Interviewer: We start with a minibinder of 66 residues against Mini-ribonuclease 3 from Eubacteriales.

The target sequence is: MNNQDCSAAVYAYVGDAVLEVYIREKLASSGISDTGTLSAMAQKLVCAEAQSLRLENILPLLSDEETTVYRLGRNHKTKTTPKHSTPGQYHRATGFEAVFGWLHLSGKTERARELFSAAYSDI

The starting design is: QSEAERRKALIRRLAHIARQADKLGDKALSRRAVGLIVRVFQGGNLAEARREYRRLERELERLEAQ

Co-folded model of the target and the binder:
């Protein structure tokens, strides 16, 4: 557990990419072929504000193990604050990303997609 | 035409507005169009979205006339 603080940043780093892939897969069905527009849509869906809100849809669904990973990511100390989110939004988004990164790196892809579908059930 | 097809058609029309507004330098109009695309994609009310689309379309026409 204590050594997991170093891993939390790596989990969030991976989770950022995992979520981007899942969102882009959803956007592939939008009927839009202009990649600039697709990128702008993706940004609105994966930004820290969006992730923080989507976290609320899955918090009650997390296992004890997944909750531990979420908290490690949420509590990870950083030197910088992103320009377009509150510190709380950023921390929650980091925890959100860490869960997906951990699931992916653990080979739990079906669970990751299950949680993604719950988090983004409206798309 | 199915609701899914109507949503895709509206999304394509809104994407045109987003591209043209951006090309013409009106980033705010472009962002409003993208925001509406996302709402339609998320299952938002189609009648409300069509009304807002018509407003954005008129704004683009004014921009193009400048």
């Amino acid at each position: 557990m204590n050594n997991q603080d170093c891993s939390a940043a790596v989990y969030a780093y991976v989770g950022d990419a995992v979520l981007e892939v899942y969102i882009r897969e959803k956007l592939a069905s939008s009927g839009i072929s202009d990649t600039g527009t697709l990128s702008a849509m993706a940004q609105k869906l994966v930004c820290a504000e969006a992730q923080s809100l989507r976290l609320e849809n899955i918090l009650p669904l997390l296992s004890d193990e997944e909750t531990t990973v979420y908290r490690l990511g949420r509590n990870h100390k950083t030197k910088t604050t992103p320009k377009h989110s509150t510190p709380g939004q950023y921390h929650r988004a980091t925890g959100f990303e860490a869960v997906f990164g951990w699931l992916h790196l653990s080979g739990k892809t079906e669970r990751a997609r299950e949680l993604f579908s719950a988090a983004y059930s409206d798309i | 035409q199915s609701e899914a097809e109507r949503r895709k058609a509206l999304i394509r029309r809104l994407a045109h507005i987003a591209r043209q507004a951006d090309k013409l330098g009106d980033k705010a109009l472009s962002r409003r169009a993208v925001g509406l695309i996302v709402r339609v994609f998320q299952g938002g009310n189609l009648a409300e979205a069509r009304r807002e689309y018509r407003r954005l379309e008129r704004e683009l026409e004014r921009l193009e006339a400048q």

How does it sit?

Designer: On two helices. From the binder's first helix, I11 and A15 rest against I32 in a target loop. From the second, V34, I37 and V38 cover a patch formed by the target's I32, A40, M41, K44 and L45. The binder's F41 meets target L27, S30 and I123, and its Q42 lies against target D122 and I123. All structures and binding effects here are computed, and none has been tested experimentally.

Interviewer: What does R19N do, in the first helix?

Designer: It is expected to hurt. The arginine only grazes target D34, but with asparagine there is no reliable pose. A long, positive side chain may be useful near that acid.

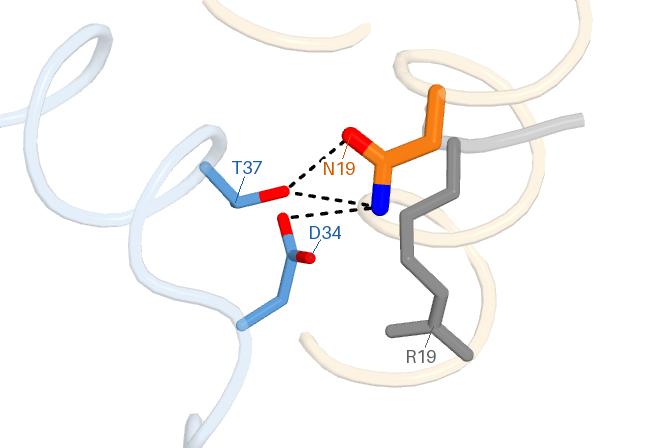
R19N beside target D34 and T37, with the old side chain gray, the new one orange and target residues blue. Each close-up shows one of several predicted models, with close polar atoms joined by dashes; the text goes by what most predictions agree on, which may be fewer bonds.

Interviewer: And V34W, in the second helix?

Designer: That is expected to hurt badly. Valine fits against target A40, M41 and K44, whereas the tryptophan variant finds no convincing placement. The big ring probably has no room there.

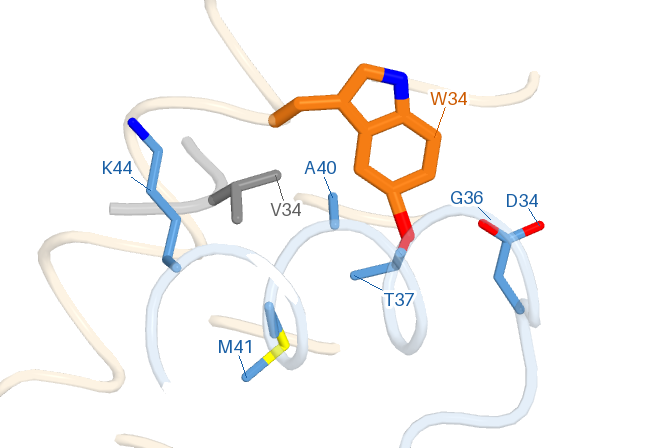
V34W with target T37, A40, M41 and K44.

Interviewer: What about G35D, next door?

Designer: This substitution is expected to help, and it becomes the baseline. Glycine hardly reaches target K44, while aspartate lies against it and forms a salt bridge. Pairing with that positive charge likely explains the gain.

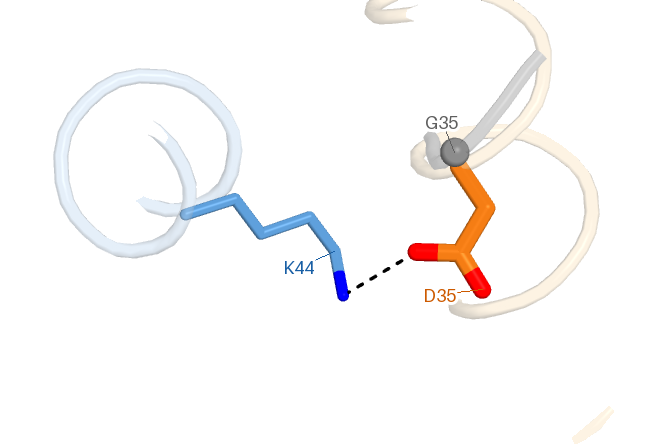
G35D and target K44.

Interviewer: How does F41L fare?

Designer: We expect it to hurt. In the baseline, the phenylalanine nestles among target K26, L27, S30, M41 and I123. Leucine only skims L27, M41, D122 and I123, so it seems too small to fill this hydrophobic site.

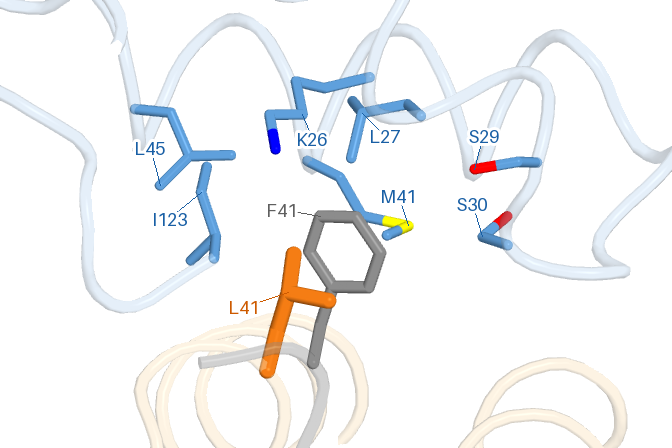
F41L among target K26, L27, S30, M41 and I123.

Interviewer: Back in the first helix, what comes of R12Q?

Designer: Little change is expected, so the baseline stays. Either side chain just brushes target G31. Elsewhere, the binder's V34 loses its contact with target K44, at no evident cost.

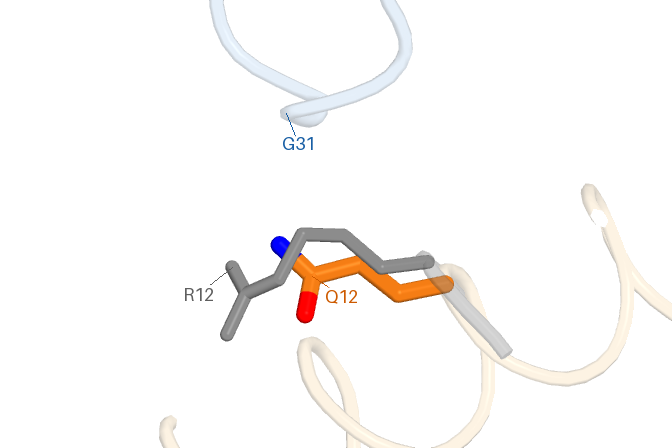
R12Q near target G31.

Interviewer: What happens with I37V?

Designer: It is expected to hurt. Isoleucine touches both I32 and M41 of the target, and valine keeps only M41. Being one carbon shorter apparently leaves the loop out of reach.

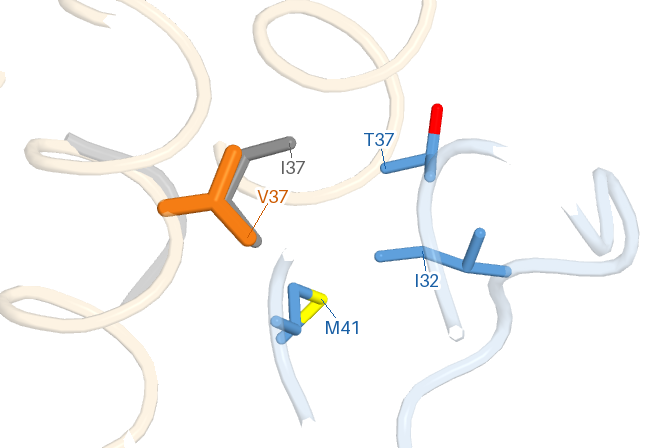
I37V with target I32, T37 and M41.

Interviewer: And D35F?

Designer: Expect that to hurt a great deal. Phenylalanine cannot replace the salt bridge to target K44, and the model no longer places the binder with confidence. Since glycine is workable here, the ring's bulk may add to the loss.

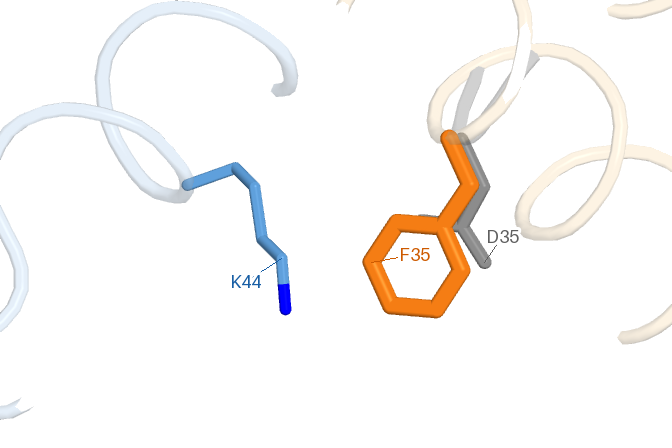
D35F and target K44.

Interviewer: What is the outlook for I11R?

Designer: It is expected to help, and joins D35 in the baseline. Isoleucine leans on target I32; arginine instead lies along target S30 and hydrogen-bonds to its backbone. The binder's F41 gives up contact with target M41, but the new bond seems to outweigh the lost packing. Loops often leave backbone carbonyls free for such a donor.

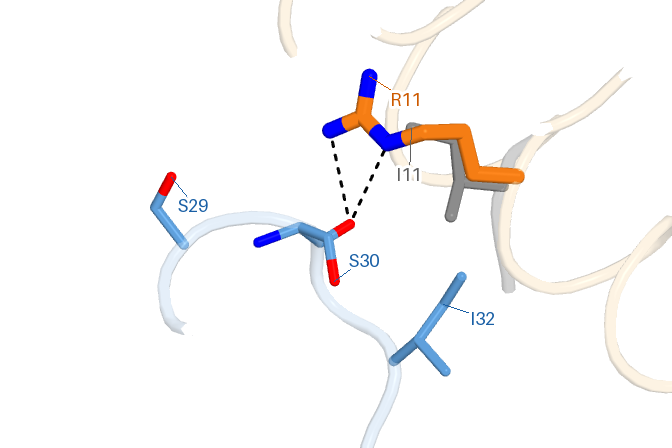
I11R beside target S29, S30 and I32.

Interviewer: How about F41W?

Designer: This one is expected to hurt severely. Phenylalanine sits against target K26, L27, S30 and I123, and tryptophan yields no dependable pose. Together with the leucine trial, that suggests a site sized closely for phenylalanine.

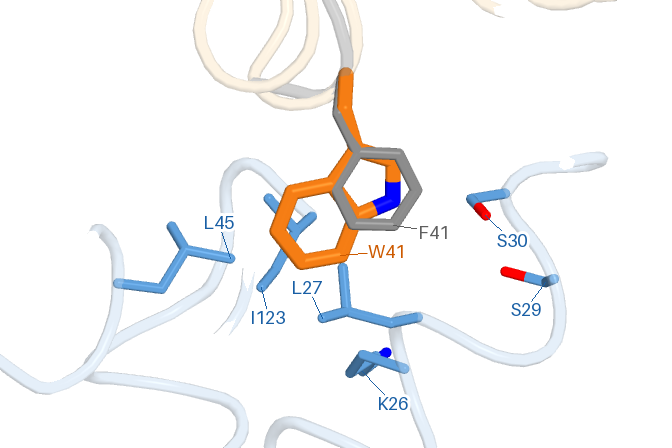
F41W, overlaid on the baseline's pose, with target K26, L27, S30 and I123.

Interviewer: What does K8H do?

Designer: It is expected to hurt considerably. Lysine and histidine both rest on target G31, so the contacts don't explain the drop.

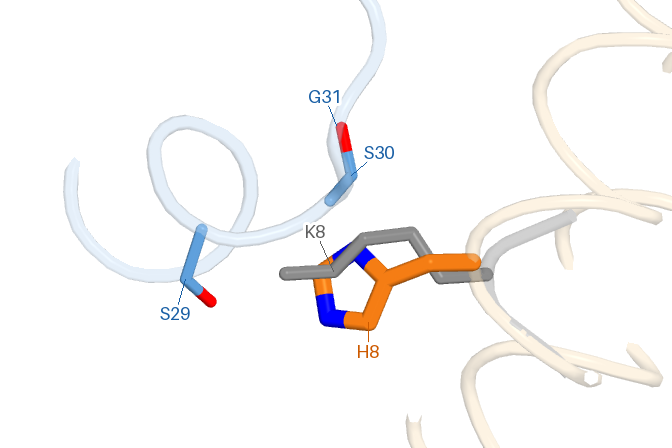
K8H near target S29, S30 and G31.

Interviewer: And Q42K, in the second helix?

Designer: We expect it to hurt a lot. Glutamine lies against target D122 and I123, and with lysine the binder's position becomes uncertain. One might hope for a salt bridge to D122, but target R54 is also nearby and could repel the new charge.

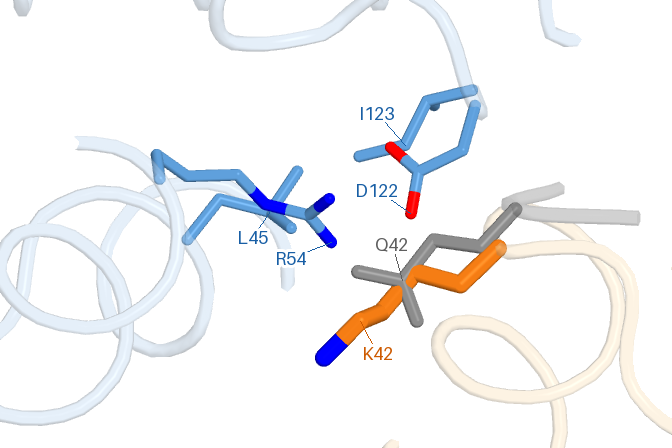
Q42K with target L45, R54, D122 and I123.

Interviewer: Where does R11G lead?

Designer: That substitution is expected to hurt sharply. Glycine has no side chain to supply arginine's packing and hydrogen bond at target S30, and no trustworthy pose emerges. Glycine may also loosen the helix.

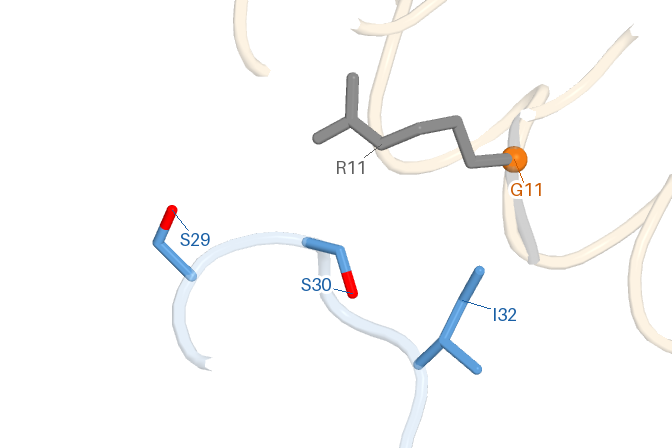
R11G, overlaid on the baseline's pose, with target S29, S30 and I32.

Interviewer: What about Q42D?

Designer: It too is expected to hurt heavily. Where glutamine meets target D122 and I123, aspartate leaves the complex without a settled arrangement. Repulsion from D122 is plausible, though lysine's result suggests that neither charge suits this spot.

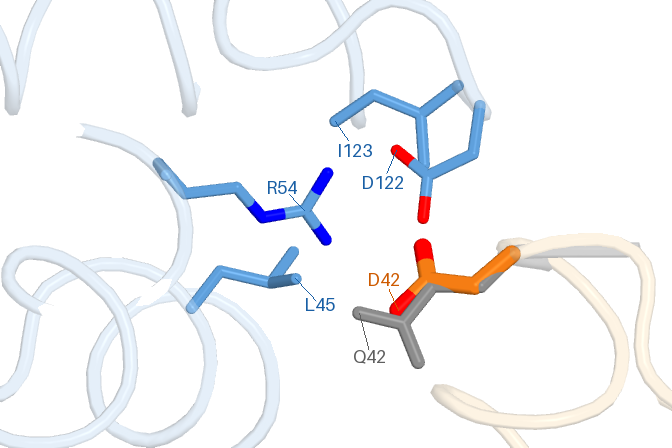
Q42D, overlaid on the baseline's pose, with target L45, R54, D122 and I123.

Interviewer: How does D35Q turn out?

Designer: Expect it to hurt greatly. Glutamine is polar but neutral, so it cannot keep the salt bridge to target K44, and the pose is unreliable. Of the residues tried here, the short, negative one appears to fit best.

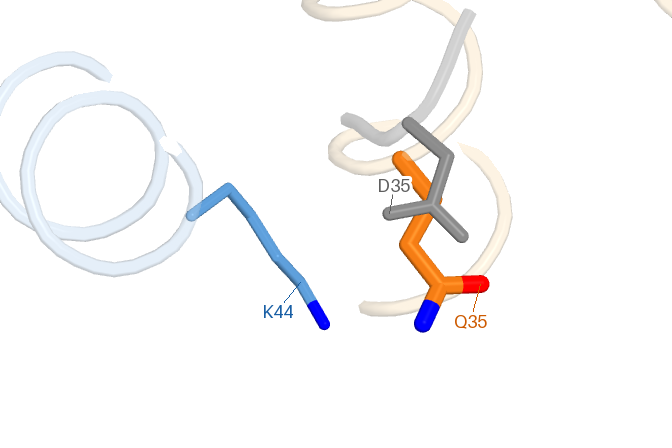
D35Q and target K44.

Interviewer: And A15V, in the first helix?

Designer: That is expected to hurt substantially. Alanine sits against target I32, and with valine the model cannot settle on a placement. A branched side chain probably crowds this close approach, and valine also favors helices less.

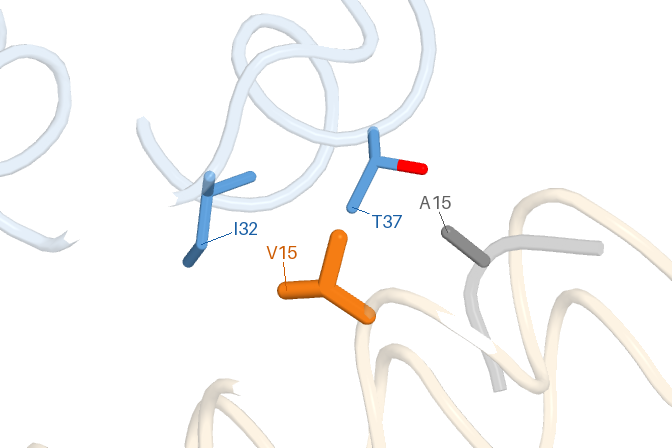
A15V beside target I32 and T37.

Interviewer: What comes of Q42M?

Designer: It is expected to make no real difference, and the baseline keeps glutamine. Methionine trades the packing on target D122 and I123 for packing on target K26 and L45, and its backbone hydrogen-bonds to that of I123. The exchange looks about even, suggesting room for a long, uncharged residue of either kind.

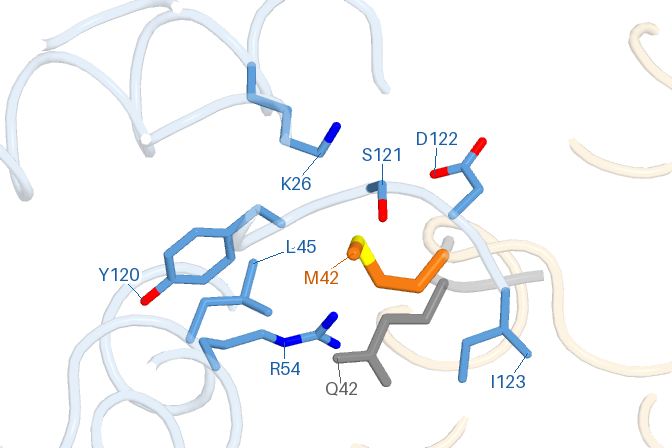
Q42M with target K26, L45, D122 and I123.

Interviewer: What about R31D, in the second helix?

Designer: It is expected to help a great deal, and becomes the baseline. The arginine has no consistent contact with the target, while aspartate forms a salt bridge to target K44. One helical turn from the binder's D35, it likely replaces an unfavorable positive charge near that lysine with a second attraction.

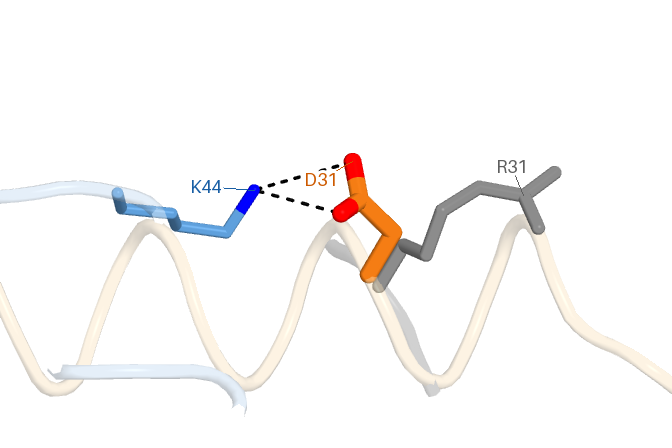
R31D and target K44.

Interviewer: Which design comes out best overall?

Designer: The one carrying I11R+R31D+G35D. It has a confidently modeled interface and is predicted to bind far better than the start.

Its sequence is: QSEAERRKALRRRLAHIARQADKLGDKALSDRAVDLIVRVFQGGNLAEARREYRRLERELERLEAQ

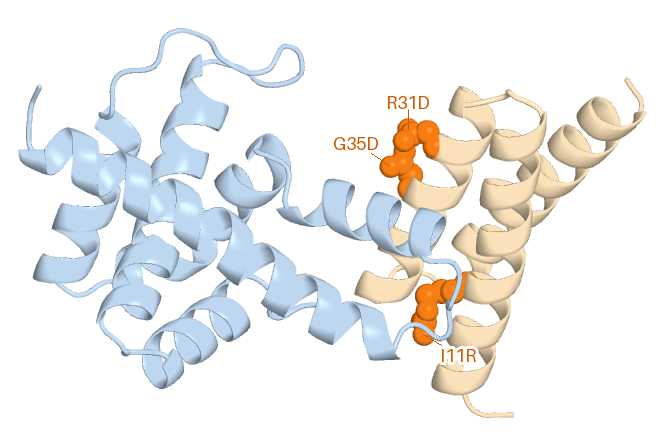
The whole final complex, with the target pale blue, the binder pale orange and side chains that differ from the start as orange spheres.

Interviewer: So what does this target want from a binder?

Designer: The predictions favor a closely fitted hydrophobic center with polar partners around it. On the binder's second helix, V34, I37 and V38 cover target M41 and its neighbors, while F41 fills the site by target L27 and I123. Aspartates at binder positions 31 and 35 both pair with target K44. Binder position 42, near the target's end, prefers a long neutral residue, glutamine or methionine.

On the first helix, they favor arginine at 11 to bond with the backbone of target S30, and a small alanine at 15 against target I32. Lysine at 8, by target G31, and arginine at 19, by target D34, are worth keeping. The binder's R12 bonds to the backbone of target G31 in the final model, although glutamine does about as well in an earlier baseline.

They argue against added bulk at binder positions 15, 34 and 41, smaller side chains at 11, 37 and 41, either charge at 42, and giving up the acids that face target K44.